The starting design was a nanobody directed at an HPt domain-containing protein from Enterocloster clostridioformis.

Target sequence: MDEVRKERLMVAGIDVNGTLERFMGNEALLEQMLNKFKDDTHFQKLLEAAKQLNGDEGLSFSHTLKGMCGNLGMTELYELFDRQVRIFRGGDIADAFALLSEITPVYERMMEAICGVA

Starting nanobody: QVQLQESGGGLVQAGGSLRLSCAASGNIDDIVLEGWYRQAPGKERELVASISQDGNKAYADSVKGRFTISRDNAKNTVYLQMNSLKPEDTAVYYCAALSESEFPDDDYPFGFILYWGQGTQVTVSS

In silico complex, binder last:
Amino acid sequence: MDEVRKERLMVAGIDVNGTLERFMGNEALLEQMLNKFKDDTHFQKLLEAAKQLNGDEGLSFSHTLKGMCGNLGMTELYELFDRQVRIFRGGDIADAFALLSEITPVYERMMEAICGVA
Amino acid sequence: QVQLQESGGGLVQAGGSLRLSCAASGNIDDIVLEGWYRQAPGKERELVASISQDGNKAYADSVKGRFTISRDNAKNTVYLQMNSLKPEDTAVYYCAALSESEFPDDDYPFGFILYWGQGTQVTVSS
């Protein structure tokens, strides 16, 4: 991982240094996990659950996304999904899905940074 | 649960070589990364080397060119070959394994678990 790519990821809001430390300095593993996030479909499934107001699926997908974001040091996105999970668990299904208006631009910023040329 | 057992530590003269072994047992299918840390007296624990499940390796700058990490998948054992040893390499060496959790939750915000061995002493005399 060159310094330009590392800076792009950090500017997008990824805690690259903290995550790399947890990965024993192994940059190849970090790139592998970023590619796994890039190919993941849970966000699209969350958007589909929102169209149907399916709270059980929404909670499940949101919780999975929270964990993936935590693994990769996506602190802002992690906190947003954590908040969404809490709202789902409180029974406020419509309010939980309304948080997608805040989540979506941050998620897209993460994806743009990961999919950018190294 | 993952158990890690180090072996191969000891006393060696400067310029000498030593090979550490770390045998992993238990629930090993979820291990994504293994490595070695060391802690010298009065210092913080530092990364020495790591190897991913796919064989990608990383080394601390202080050991590059002298130490080699490798894995024998049939034995579930990671090795650290330490050549051209210096007195500054004197430390307790710890094996570590990073295992992927099946589900993170509020009590476990990262989806990885870090397991440690008990450590093995390496002493390099001048």

Every structure and outcome here was computed, and none was tested experimentally. Numbering runs sequentially along each chain and follows no antibody scheme.

The nanobody gathered Leu33 of CDR1, framework residues Tyr37 and Leu47, and Ser50 of CDR2 around Met24, in a target loop. Ser50 and the backbone of Asn56 hydrogen bonded to that loop. CDR3 lay against the target's helices, reaching Phe23, Met33 and Asn71.

Round 1 changed glutamate 100 to leucine and leucine 114 to arginine, both in CDR3, giving a better predicted binder that became the running best. Position 100 gave up a salt bridge to the target's Lys36 and only grazed Met33 and Asn71. Where Leu114 had brushed the target's Met24, Arg114 hydrogen bonded to the backbone of Arg22. Arginine suits exposed backbone carbonyls, but neither change was tested alone.

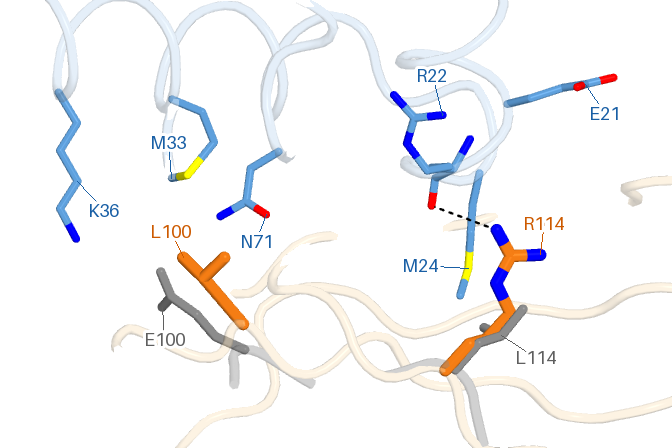
Leucine 114 to arginine and glutamate 100 to leucine, old side chains gray and new orange, with target Glu21, Arg22, Met24, Met33, Lys36 and Asn71 in blue. Each close-up shows one of several predicted models, with close polar atoms joined by dashes; the text follows the consensus of the predictions, so the two can differ.

In round 2, aspartate 54 to asparagine left predicted binding about the same and was not kept. Both side chains hydrogen bonded from CDR2 to the target's Gln32, suggesting that this contact did not need a charge.

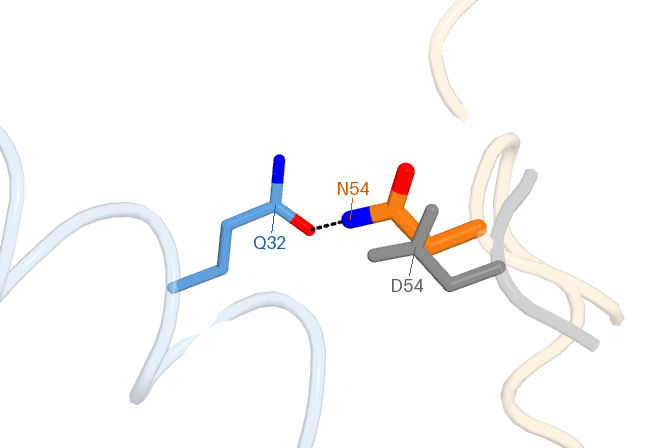
Aspartate 54 to asparagine, with target Gln32.

Round 3 combined serine 52 to glutamine, alanine 96 to tryptophan and aspartate 106 to glutamate, and was predicted to bind far more weakly. In the running best, Ser52 grazed the target's Asn26, Ala96 rested against Met24, and Asp106 hydrogen bonded to His63. The variant could not be placed reliably. Tryptophan may have crowded Met24, though its effect was not isolated.

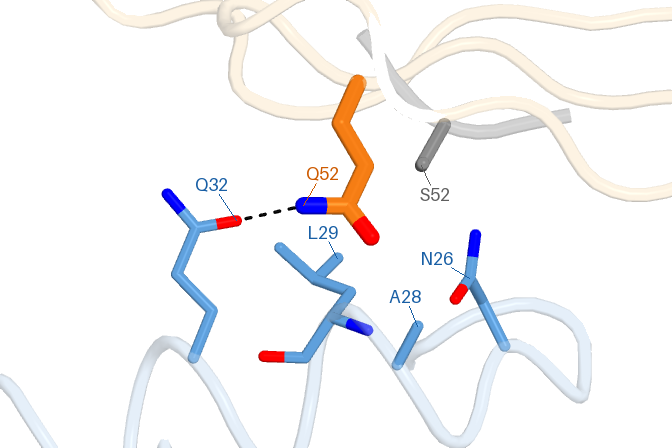
Serine 52 to glutamine, with target Asn26, Ala28, Leu29 and Gln32.

Round 4 changed valine 32 to methionine, serine 52 to arginine and phenylalanine 112 to isoleucine, making a far poorer predicted binder. Met32 and Arg52 pressed more closely on the target's Leu29 and Asn26, respectively, and Ile112 retained contact with its Phe23 and Asn71. However, Ser50 and the Asn56 backbone lost their hydrogen bonds to Asn26, although the Asn56 side chain gained one. The bulky arginine may have unsettled CDR2.

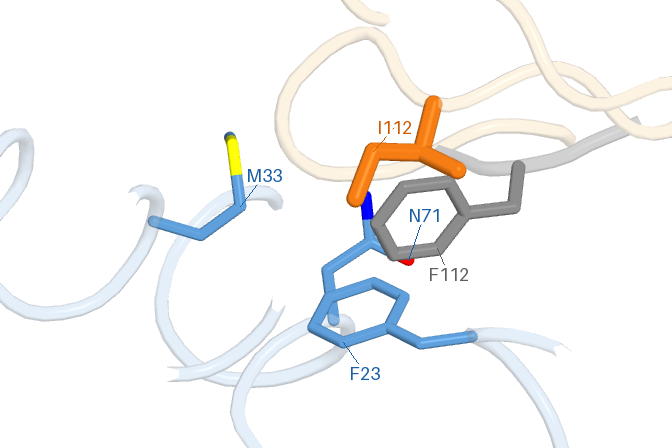
Phenylalanine 112 to isoleucine, with target Phe23, Met33 and Asn71.

Serine 52 to methionine, in round 5, was expected neither to help nor to hurt, and serine stayed. Methionine spread across the target's Asn26, Ala28 and Leu29, but the binder's Ser50 lost its hydrogen bond to Asn26. The added packing perhaps only offset that loss.

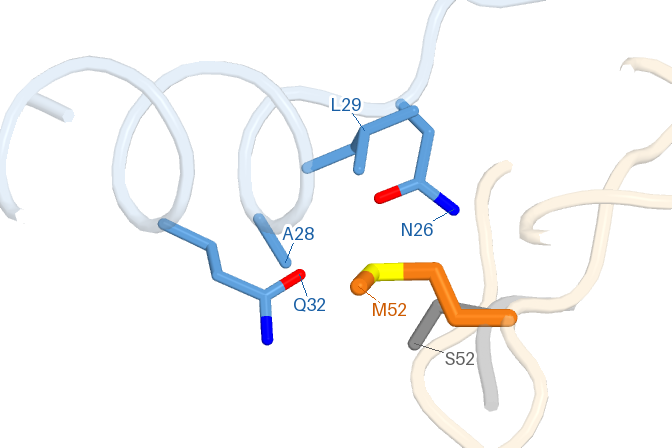
Serine 52 to methionine, with target Asn26, Ala28, Leu29 and Gln32.

Round 6 paired aspartate 54 to lysine with alanine 96 to phenylalanine, and predicted binding was much weaker. The original residues had contacted the target's Gln32 and Met24; the variant had no dependable pose. As in round 3, an aromatic ring at position 96 may not have fitted beside Met24.

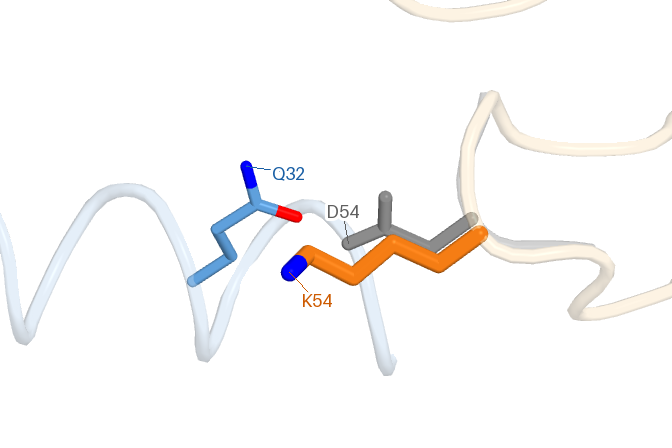
Aspartate 54 to lysine, with target Gln32.

In round 7, alanine 96 to glutamate with serine 101 to asparagine was expected to hurt. Glu96 still lay against the target's Met24, and position 101 made no lasting contact before or after. The binder's Gly111 lost its backbone hydrogen bond to the target's Asn71. Placing a charge beside the nonpolar methionine was plausibly costly.

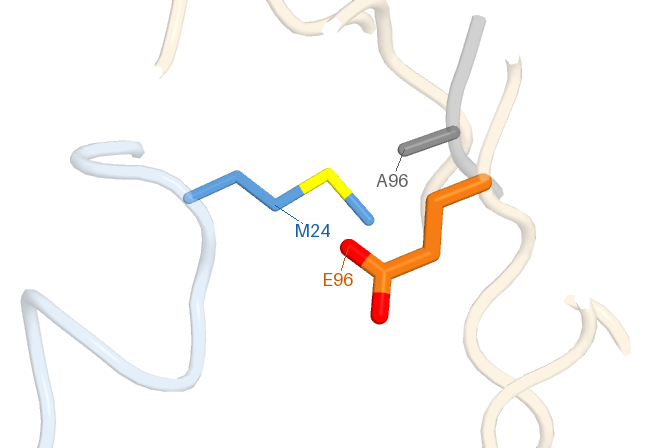
Alanine 96 to glutamate, with target Met24.

Round 8 changed aspartate 54 to leucine, asparagine 56 to aspartate and proline 104 to glutamate; predicted binding held level, and none was kept. Leu54 gave up the hydrogen bond to the target's Gln32, and Glu104 lost proline's packing against Gly67. Asp56 preserved the backbone bond to the target's Asn26 and the contact with Ala28, which may have mattered more.

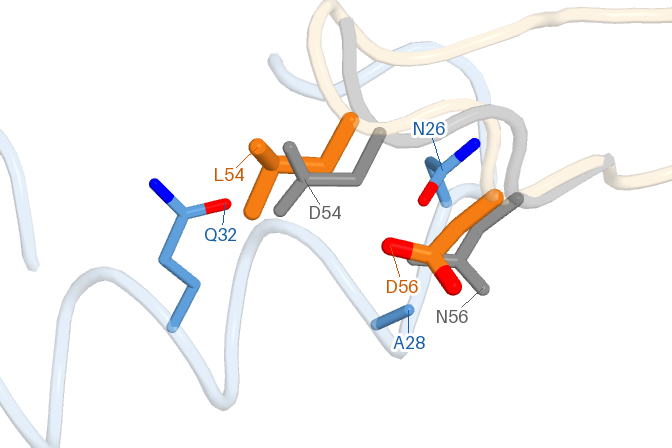
Asparagine 56 to aspartate and aspartate 54 to leucine, with target Asn26, Ala28 and Gln32.

Round 9 combined valine 32 to leucine, serine 50 to histidine and alanine 97 to lysine, producing a much poorer predicted binder. No trustworthy pose emerged. Val32 and Ala97 had only skimmed the target, whereas Ser50 had hydrogen bonded to its Met24 backbone and Asn26, so the larger histidine was a reasonable suspect.

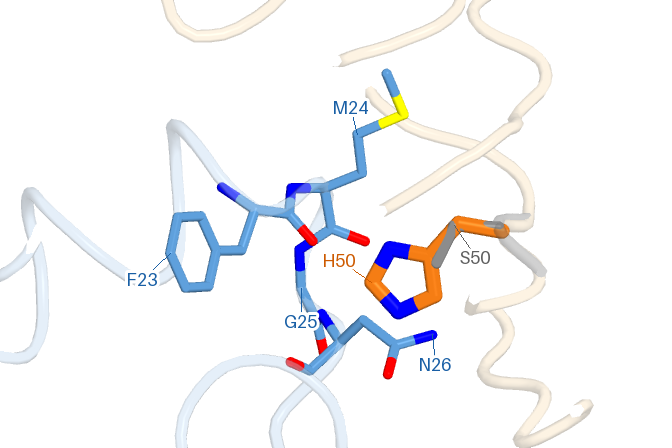
Serine 50 to histidine, laid onto the earlier design's pose, with target Phe23, Met24, Gly25 and Asn26.

With asparagine 56 to leucine, round 10 was predicted to bind more tightly and became the running best. This CDR2 position kept its backbone hydrogen bond to the target's Asn26, while its packing extended from Ala28 to Leu29 and Gln32. Leucine probably suited this partly nonpolar helix face better than asparagine or aspartate did.

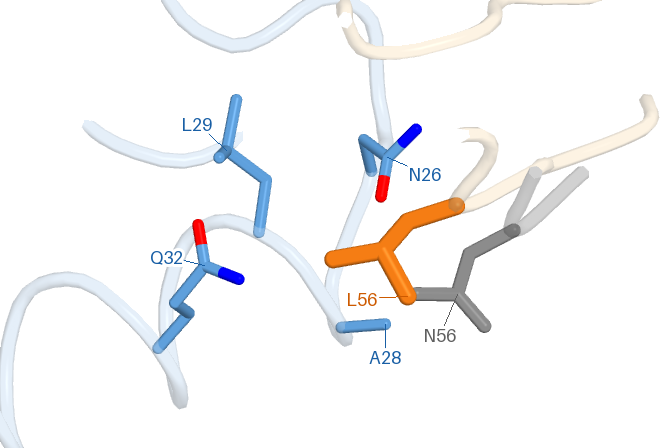
Asparagine 56 to leucine, with target Asn26, Ala28, Leu29 and Gln32.

Round 11, serine 50 to alanine, was predicted to bind more weakly than the new running best. Removing the hydroxyl eliminated the hydrogen bonds to the target's Met24 backbone and Asn26. The pose shifted, and the binder's Leu33 and Tyr37 came away from Met24, suggesting that serine helped hold the target loop in place.

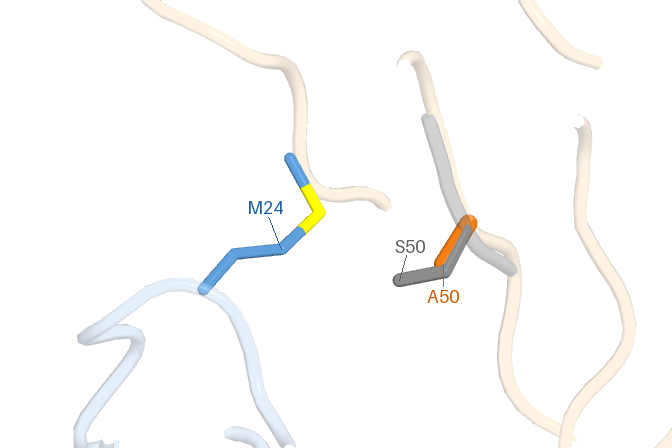
Serine 50 to alanine, the old binder laid onto the new pose, with target Met24.

Serine 50 to aspartate, in round 12, was expected to hurt greatly. The variant found no reliable placement. Aspartate is larger, charged and normally unable to donate a side-chain hydrogen bond, so it probably could not replace serine against the target's backbone.

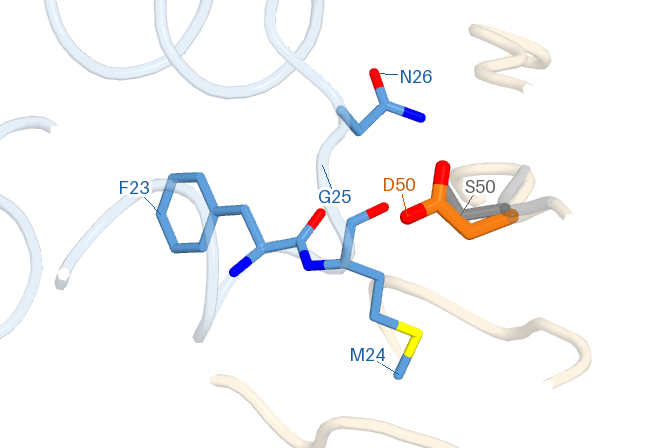
Serine 50 to aspartate, laid onto the earlier design's pose, with target Phe23, Met24, Gly25 and Asn26.

Round 13 changed lysine 57 to arginine, phenylalanine 110 to methionine and arginine 114 to leucine, leaving predicted binding similar and the running best in place. Position 57 still only brushed the target's Asn26. Met110 settled against the target's Gly70 and Tyr78, whereas phenylalanine had made glancing contacts nearby, but Leu114 lost arginine's hydrogen bonds to the target backbone at Glu21 and Arg22. Gain and loss may have cancelled.

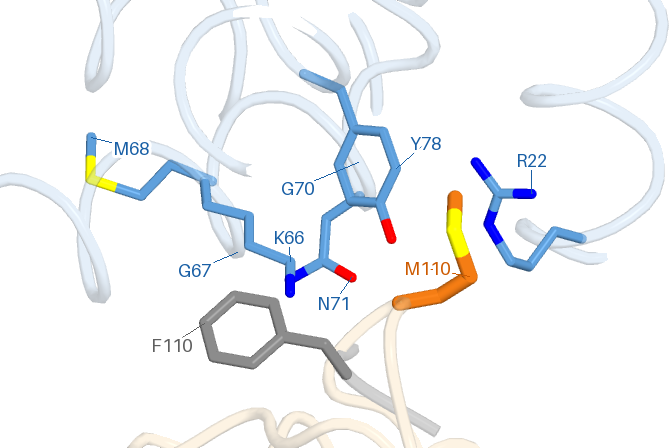
Phenylalanine 110 to methionine, with target Arg22, Lys66, Gly67, Met68, Gly70, Asn71 and Tyr78.

Round 14 changed phenylalanine 110 to arginine, glycine 111 to arginine and phenylalanine 112 to leucine, giving a better predicted binder, and all were carried forward. The backbones of Arg110 and Leu112 gained hydrogen bonds to the target's Asn71, which position 111 still only grazed. Leu112 retained phenylalanine's packing against the target's Arg22, Phe23 and Asn71. The benefit may have come from a better-seated CDR3 backbone, with no single change isolated.

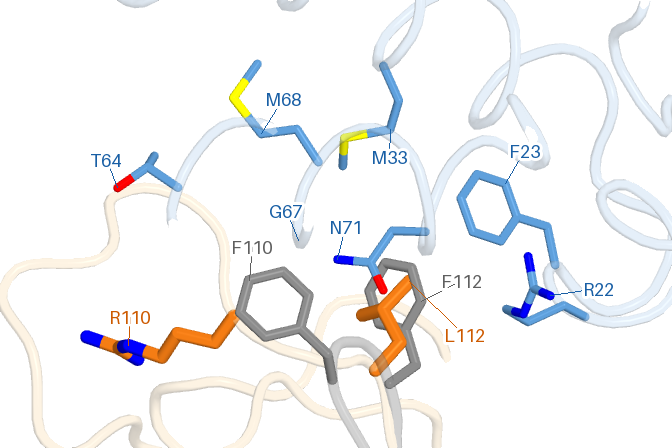
Phenylalanine 112 to leucine and phenylalanine 110 to arginine, with target Arg22, Phe23, Met33, Thr64, Gly67, Met68 and Asn71.

In round 15, glutamate 34 to methionine made little difference to predicted binding and was not kept. Either side chain at this CDR1 position scarcely reached the target's Met24.

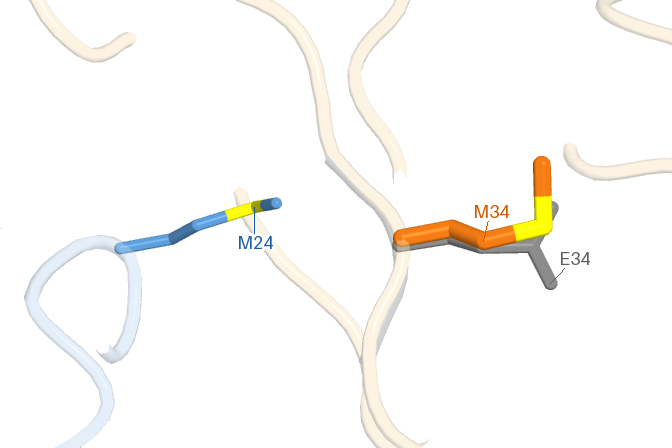
Glutamate 34 to methionine, with target Met24.

Leucine 33 to alanine, in round 16, was expected to help and was kept. Leucine had lain against the target's Phe23, Met24, Asn26 and Leu29, whereas alanine merely skimmed Met24 and Leu29. The binder's Arg114 gained packing against Met24, while its Ala96 lost that contact and its Leu56 left Leu29. These contacts do not readily explain the improvement, although relief of crowding is possible.

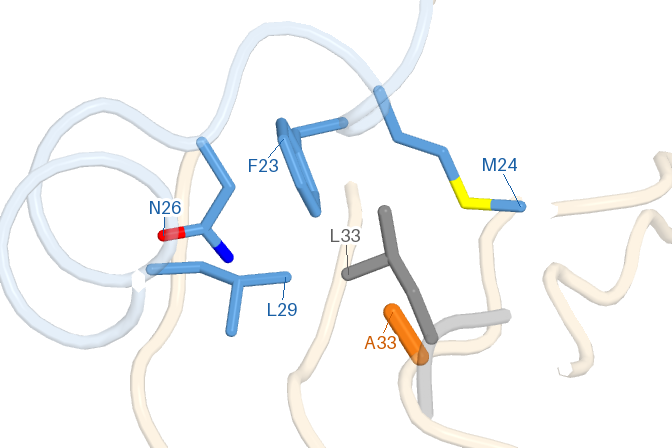
Leucine 33 to alanine, with target Phe23, Met24, Asn26 and Leu29.

That design was the best overall and a far better predicted binder than the start, with a confidently modelled interface. It carried Ala33, Leu56, Leu100, Arg110, Arg111, Leu112 and Arg114.

Final nanobody: QVQLQESGGGLVQAGGSLRLSCAASGNIDDIVAEGWYRQAPGKERELVASISQDGLKAYADSVKGRFTISRDNAKNTVYLQMNSLKPEDTAVYYCAALSLSEFPDDDYPRRLIRYWGQGTQVTVSS

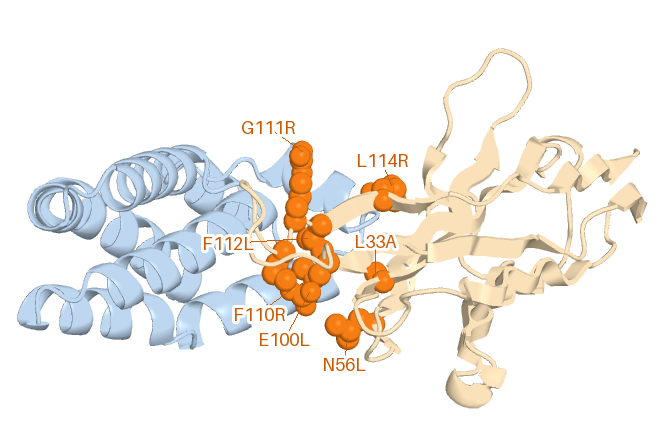
The whole final complex, target pale blue and binder pale orange, with side chains that differ from the start as orange spheres.

The predictions favor a binder that cradles the target's loop from Met24 to Asn26. On the binder, that means nonpolar packing from Tyr37 and Leu47, a small hydroxyl side chain at position 50, and leucine at 56, bonding through its backbone while covering the adjacent helix. Alanine was preferred to leucine at 33.

In CDR3, they favor hydrophobic residues at 98 and 112 against the target's Arg22 and Phe23, backbone hydrogen bonds from 110 and 112 to its Asn71, and probably arginine at 114. In the final model, binder residues Asp106 to Pro109 also covered the target from His63 to Asn71, with Asp107 forming a salt bridge to its Arg89.

The predictions argue most clearly against replacing the binder's Ser50. Bulky or charged residues at 96 also look unfavorable, though they were only tried alongside other changes, and larger side chains at 52 brought no predicted benefit.